# Remodeling a minibinder against the S1 motif domain of RRP5

The binder covers a mixed surface on the S1 motif domain of RRP5, an rRNA biogenesis protein from Drosophila melanogaster. A target helix presents a methionine and small alanine side chains, nearby loops add threonines and a tyrosine, and the strands contribute a leucine among polar and charged residues.

Target sequence: DMLVMGVVKELTATALQIALPGRMFARTLVADISDAYTRVAKAAMSGDTSEYHDLTELFQLGRIVYGKAIKTEKLDTGRVSLLLSLK

Starting binder, 64 residues: SKKSVKELADELLILLKKAKKMSPKQRRFIRAYIKNTRERPGSYKEGMKKLNEVEKYIKKALAN

Co-folded model of the target and the binder:
Amino acid sequence: DMLVMGVVKELTATALQIALPGRMFARTLVADISDAYTRVAKAAMSGDTSEYHDLTELFQLGRIVYGKAIKTEKLDTGRVSLLLSLK
Amino acid sequence: SKKSVKELADELLILLKKAKKMSPKQRRFIRAYIKNTRERPGSYKEGMKKLNEVEKYIKKALAN
Repeated sequence: DMLVMGVVKELTATALQIALPGRMFARTLVADISDAYTRVAKAAMSGDTSEYHDLTELFQLGRIVYGKAIKTEKLDTGRVSLLLSLK
Repeated sequence: SKKSVKELADELLILLKKAKKMSPKQRRFIRAYIKNTRERPGSYKEGMKKLNEVEKYIKKALAN
């Protein structure tokens, strides 16, 4: 339930890469944006793109985001990354 | 001989190029989804589940 503040450092159509204090990183996936967005994104996978806007259209580099840390993962480099939920 | 998440993702990216009836927005989403899963699959089970889900939509677009 910890609220974390970060800055969007990289974007893809399906993920945000977020810089955190202490030279840590996090990411947010399409499933972690909102319930409404999850529905629209799943429709896009199956071909219904009428309401779909990917994350590069909804967020910008340098945007401040606040999220809850929901999971940690170890990257191939041995560094620790967080999964953040913006819900 | 068990296929890795990375191997399946690479195969699906190649197959995606052949999906002629897929719209540009759907293709862009699926390509990014596969690449994201390739880099960060989570567990093997989670990664394979994600790739198997998208594979069906790619295969449907091949038939069209």

At the outset, the binder's second helix makes most of the contacts. Its Gln26, Phe29, Ile30 and Tyr33 gather around target Met45, joined by Glu53 and Tyr57 from the third helix. Binder Lys6 and Arg28 form salt bridges with target Asp76 and Asp54, respectively.

All structures and binding effects described here are computed, not measured. Each variant carries replacements in the binder and is compared with its parent, the best design up to that point.

## Asn36Gln, Arg40Tyr and Lys50Ser

Incorporating these replacements is predicted to leave affinity about the same. On the binder's second helix, the longer Gln36 rests against target Thr14 and Leu29, which asparagine only grazes. In the following loop, Tyr40 removes a positive charge beside target Arg27 and lies against Arg27, Leu29 and Glu73. Binder position 50 has no lasting contact in either form. The added contacts bring no evident benefit, and the parent stays.

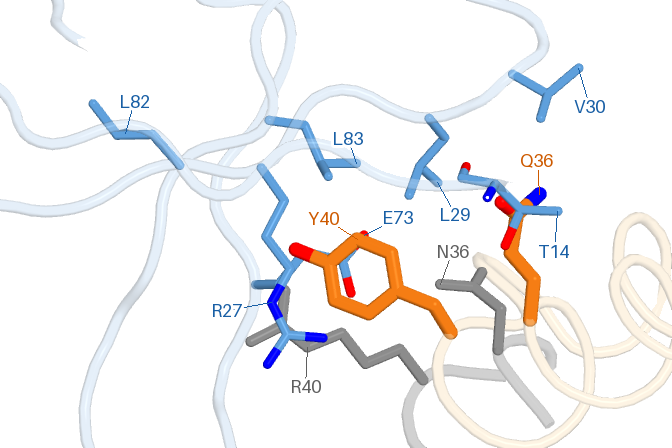
Arg40Tyr and Asn36Gln near target Thr14, Arg27, Leu29 and Glu73, with old side chains in gray, new ones in orange and target residues in blue. In every panel, a dashed line is a polar contact in that particular model; some don't hold up in repeat predictions, and the text doesn't count them.

## Tyr33Met and Arg40Tyr

The prediction classes this pair as affinity-reducing. In the parent, Tyr33 leans on target Met45 and Arg40 sits beside target Arg27. The variant cannot be placed reliably on the target, so its contacts offer no explanation, and it is set aside.

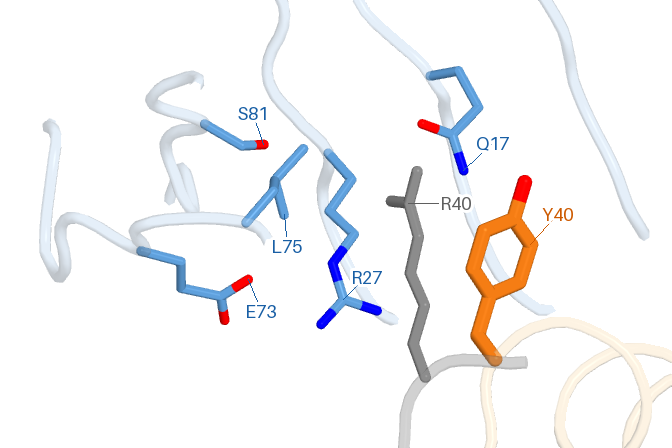
Arg40Tyr beside target Gln17, Arg27, Glu73 and Leu75.

## Arg40Phe and Glu53Asp

The thing to know about this pair is that it weakens the modelled interaction. Phenylalanine removes the like charge near target Arg27, while aspartate shortens a third-helix side chain that touches target Met45. No dependable complex emerges to show which change matters, and the starting design remains the parent.

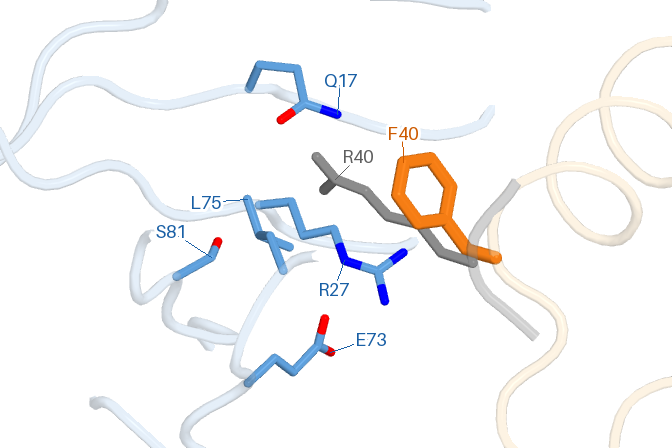
Arg40Phe beside target Gln17, Arg27, Glu73 and Leu75.

## Ser23Asp, Asn36Gln and Tyr57Asn

Grafting these replacements onto the parent improves its predicted grip on the target. In the loop before the second helix, Asp23 forms a hydrogen bond with target Thr49, which serine scarcely reaches. Binder Gln36 forms another with target Thr14. The smaller Asn57 keeps contact with target Met45 but gives up Ser46.

Elsewhere, binder Phe29 loses target Ala41, and binder Glu53 loses Met45. The new hydrogen bonds plausibly outweigh these losses, although no single replacement can be credited. This variant becomes the parent.

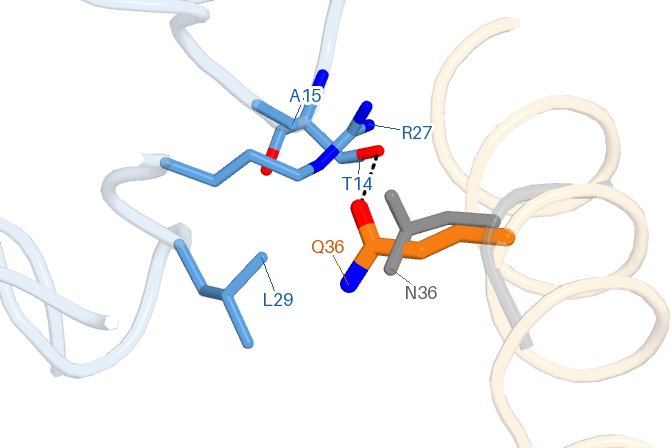
Asn36Gln near target Thr14, Ala15, Arg27 and Leu29.

## Ala32Asp and Arg40Tyr

With these replacements, the binder is expected to bind more readily. Asp32, on the second helix, settles against target Ala13, which alanine only brushes. Tyr40 retains contact with target Arg27 without the like charge. Binder Phe29 regains target Ala41, Gln36 trades its hydrogen bond to target Thr14 for contact with Leu29, and Asp23 loses its packing against target Thr49.

Relief of repulsion may help, but earlier variants containing Tyr40 bring no gain, so the accompanying residues seem to matter. Both replacements are carried forward.

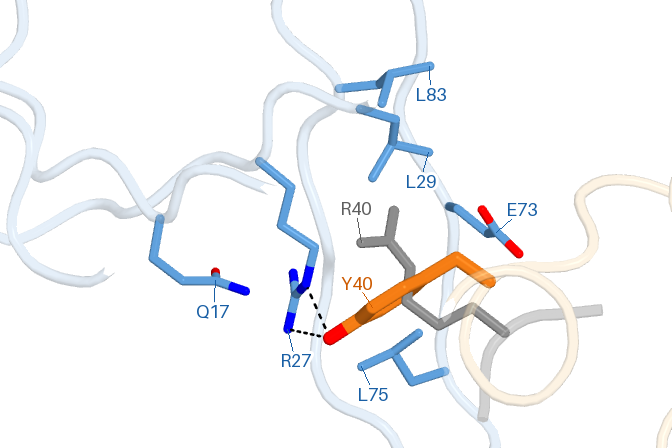
Arg40Tyr among target Gln17, Arg27, Leu29 and Glu73.

## Phe29Trp and Asn57Glu

Incorporating this pair is predicted to reduce affinity sharply. The parent's Phe29 nestles among target Thr14, Ala41, Ala44, Met45 and Tyr52. Tryptophan adds a hydrogen bond to Tyr52 but loses Thr14 and Ala44, and binder Ile30 and Tyr33 both part from Met45.

Binder Glu57 reaches target Met45 and Ser46, and Gln36 recovers its hydrogen bond to target Thr14, yet these do not compensate. The larger ring may prop the helix away from the methionine. The parent is retained.

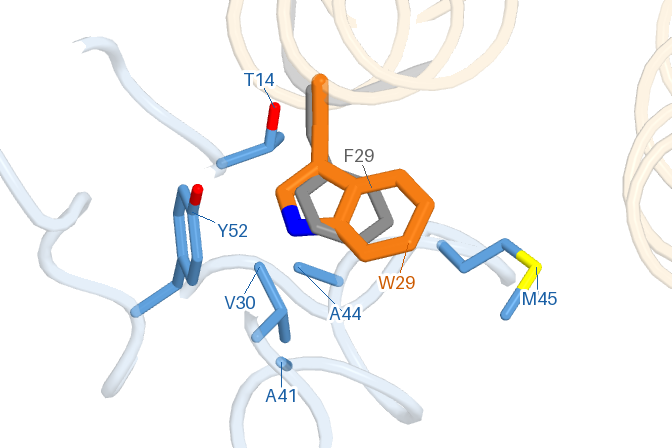
Phe29Trp among target Thr14, Ala41, Ala44, Met45 and Tyr52.

## Lys25Phe, Phe29Asp and Val54Met

This combination is computed to be strongly affinity-reducing, and its position on the target is uncertain. The parent's Lys25 donates a hydrogen bond to the backbone of target Tyr52, which a phenylalanine side chain cannot do. Asp29 would bring a charge into a largely nonpolar site, and Met54 lengthens a side chain already touching target Met45. Any of these could be costly, and none is kept.

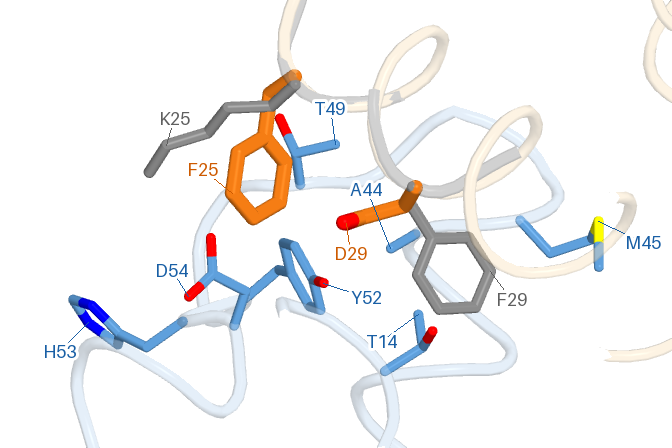
Phe29Asp and Lys25Phe, superimposed on the parent's binding position, near target Met45, Thr49 and Tyr52.

## Asp23Gln and Gln26Asn

The main point about this pair is that it greatly weakens the predicted interaction. In the parent, Asp23 hydrogen-bonds to target Thr49, and Gln26 to the backbone of target Met45. Both new residues are polar, but their altered lengths may spoil the geometry that hydrogen bonds require. There is no trustworthy model of the complex to confirm this, and the parent stands.

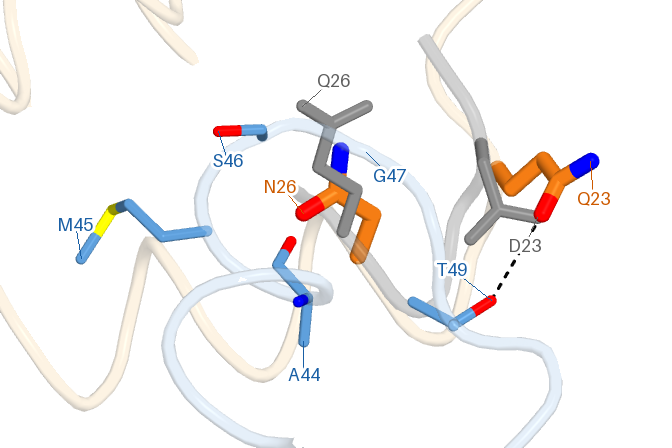
Gln26Asn and Asp23Gln near target Met45, Gly47 and Thr49.

## Gln26Ser, Ile30Arg and Asp32Leu

Grafting this set onto the parent loosens its computed grip considerably. Ser26 is probably too short to reach the backbone of target Met45, Arg30 puts a charge where isoleucine touches that methionine, and Leu32 changes the neighbor of target Ala13. The bound arrangement is unresolved, so the cause remains open. The variant is dropped.

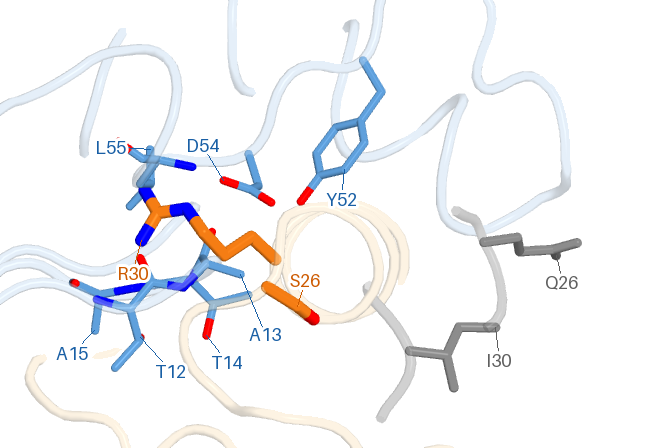
Gln26Ser and Ile30Arg, overlaid on the parent's binding position, with target Ala13, Thr14, Tyr52 and Asp54.

## Ile30Met, Gln36His and Asn57Tyr

Carrying these replacements, the binder is expected to bind far less readily. The parent's Ile30 and Asn57 touch target Met45, while its Gln36 lies against target Thr14 and Leu29. The variant finds no convincing placement. Tyr57 is compatible with the starting interface, which casts some suspicion on the other replacements without isolating either. The parent is unchanged.

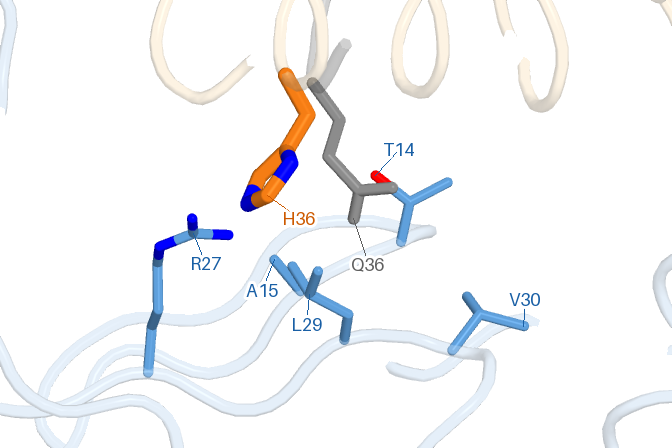
Gln36His near target Thr14, Ala15, Arg27 and Leu29.

## Arg28Ile and Phe29Ala

Incorporating this pair is predicted to cause a large drop in affinity. Ile28 cannot keep arginine's salt bridge with target Asp54 and only skims Tyr52. Ala29 still touches target Ala44 and Tyr52 but no longer reaches Thr14, Ala41 or Met45, probably leaving the site underfilled.

The losses extend to the third helix, where binder Glu46 loses a salt bridge with target Lys71 and binder Val54 separates from Met45. Neither replacement is kept.

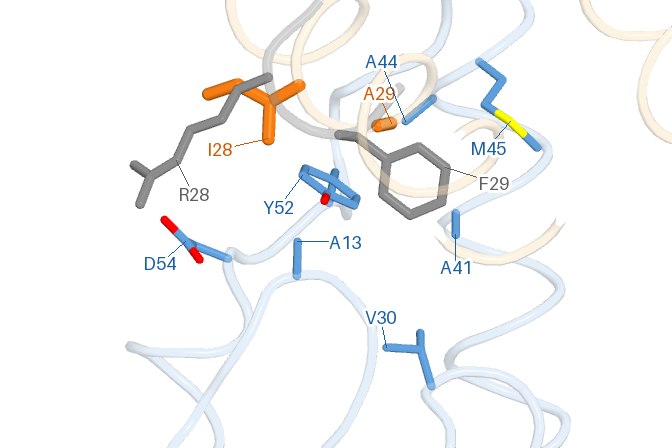
Phe29Ala and Arg28Ile near target Ala41, Ala44, Met45, Tyr52 and Asp54.

## Lys6Asn and Lys25Leu

The prediction marks this pair as affinity-reducing. On the first helix, Asn6 gives up the salt bridge with target Asp76. Leu25 preserves contact with target Thr49 but lacks the amino group that bonds to the backbone of Tyr52. Either lost polar interaction could account for the decline, and the parent keeps both lysines.

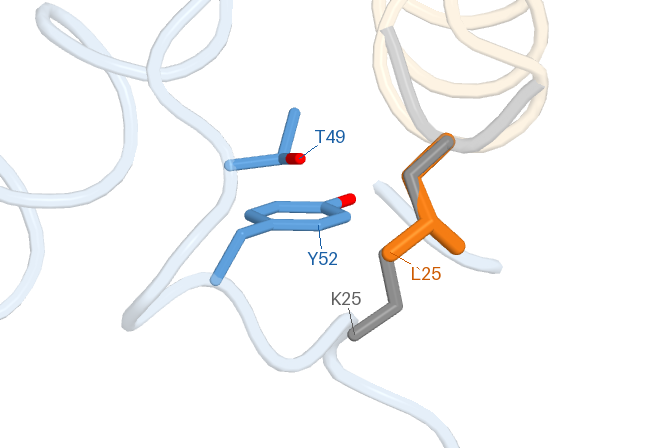
Lys25Leu beside target Thr49 and Tyr52.

## Tyr33Met and Val54Ile

The thing to know about these replacements is that they strengthen the modelled interaction. Flexible Met33 keeps tyrosine's contact with target Met45 and also reaches Val30. Ile54 offers Met45 a slightly larger nonpolar side chain, and binder Lys25 gains packing against target Tyr52.

The salt bridges from binder Arg28 and Glu46 to target Asp54 and Lys71 disappear, suggesting that nonpolar fit outweighs them here. Tyr33Met also occurs in an earlier, poorer variant, so its value may depend on context. This variant becomes the parent.

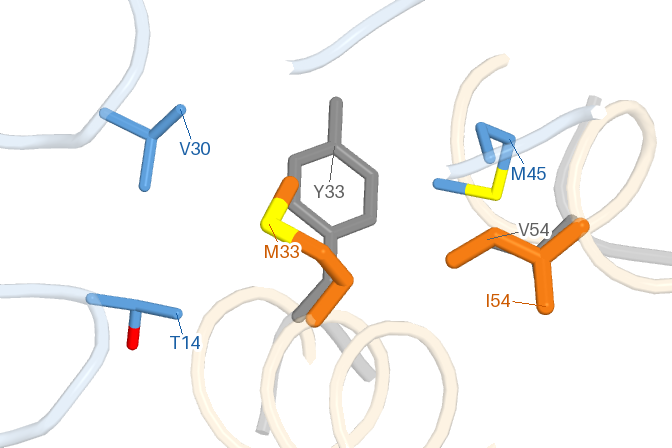
Tyr33Met and Val54Ile near target Thr14, Val30 and Met45.

## Lys25Ser and Ile54Trp

Grafting this pair onto the parent greatly loosens its predicted grip. Binder Lys25 now bonds to the backbone of both target Thr49 and Tyr52, a reach that serine is unlikely to match. Trp54 may crowd target Met45. Both explanations are inferences from the parent, since the variant has no well-defined bound structure. It is discarded.

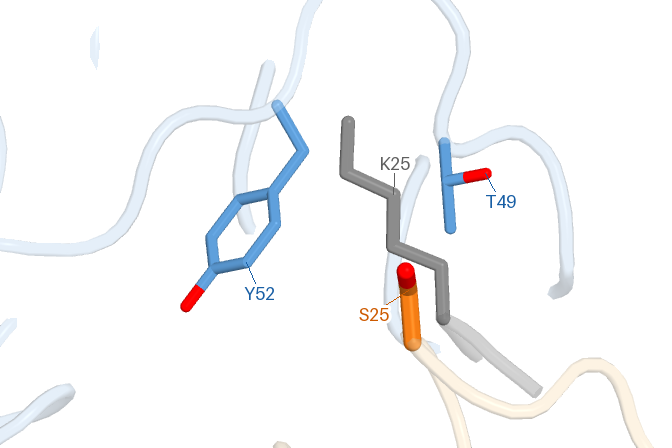
Lys25Ser beside target Thr49 and Tyr52.

## Lys25Arg, Gln26Leu and Tyr40Phe

With this set in place, the binder is expected to bind much less readily. Arg25 keeps the charge but reshapes the group that meets the target backbone. Leu26 lacks the amide that bonds to target Met45, and Phe40 lacks the hydroxyl of Tyr40, which in this parent hydrogen-bonds to target Gln17 and Arg27. Disrupted hydrogen bonding is a reasonable guess, although the new contacts cannot be assigned. The parent stays.

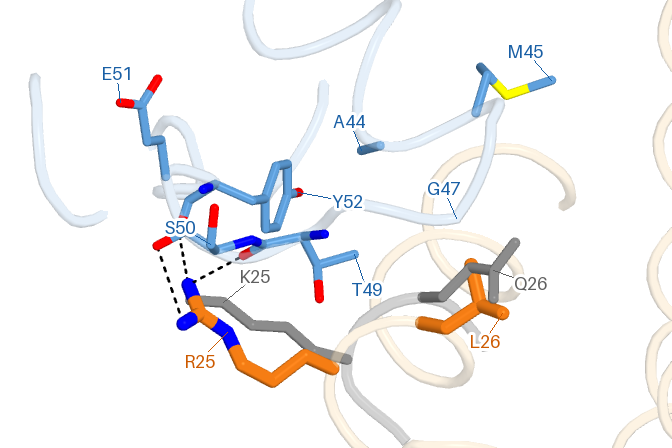
Lys25Arg and Gln26Leu near target Met45, Gly47, Thr49 and Tyr52.

## Gln26Glu and Gln36Tyr

Incorporating these replacements is predicted to reduce affinity steeply. Glu26 matches glutamine in size, but its carboxylate cannot donate a hydrogen bond to the backbone carbonyl of target Met45. Tyr36 may be too bulky beside target Thr14 and Leu29. The modelled complex is too uncertain to separate these possibilities, and neither change is adopted.

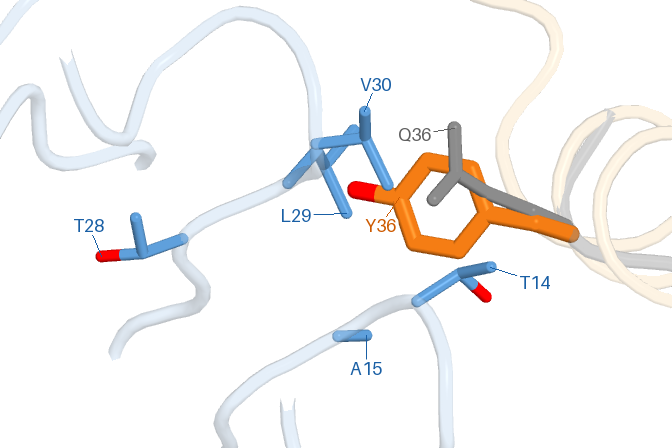
Gln36Tyr, superimposed on the parent's binding position, near target Thr14, Ala15 and Leu29.

## Gln36Glu and Arg38Lys

This pair is computed to be affinity-enhancing. Glu36 preserves glutamine's contacts with target Thr14 and Leu29 and adds a hydrogen bond to Thr14, for which a carboxylate is a good acceptor. Binder Glu46 also recovers its salt bridge with target Lys71. Binder position 38 makes no persistent contact before or after, so Glu36 is the likelier contributor, though it is not tested alone. Both replacements are kept.

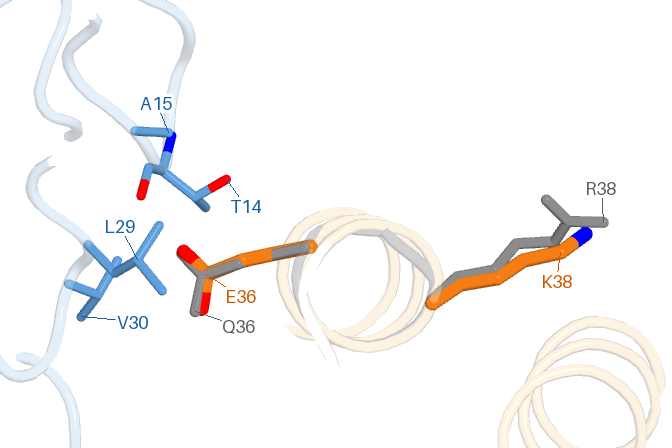
Gln36Glu and Arg38Lys with target Thr14, Ala15, Leu29 and Val30.

## The resulting design

This last variant is the best overall, with far better predicted binding than the starting design and a confidently modelled interface. It carries Ser23Asp, Ala32Asp, Tyr33Met, Asn36Glu, Arg38Lys, Arg40Tyr, Val54Ile and Tyr57Asn.

Final sequence: SKKSVKELADELLILLKKAKKMDPKQRRFIRDMIKETKEYPGSYKEGMKKLNEIEKNIKKALAN

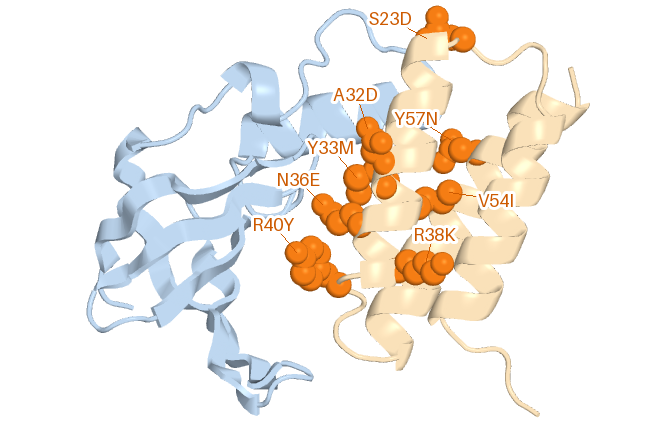
The whole final complex, with the target in pale blue, the binder in pale orange and side chains that differ from the start as orange spheres.

## What this target wants from a binder

The predictions favor a close, mostly nonpolar enclosure for target Met45, built from binder Phe29, Ile30, Met33 and Ile54, with Asn57 alongside. Phenylalanine appears well sized for position 29, where it also meets target Ala41, Ala44 and Tyr52. Variants with a larger, smaller or charged residue there all fare much worse.

Around this center, the predictions favor hydrogen-bond donors that reach the target backbone: binder Lys25 for Thr49 and Tyr52, and binder Gln26 for Met45. Every variant that replaces either loses predicted affinity, even when the replacement is conservative. Farther out, the preferred binder residues are Glu36 at target Thr14, an uncharged Tyr40 beside target Arg27, and Glu46 opposite target Lys71.

The predictions also argue against rings at binder position 36, tryptophan at 54, and arginine or methionine at 30, although each appears only alongside other replacements. They favor modest adjustments of shape and polarity around an intact Lys25, Gln26, Phe29 and Ile30.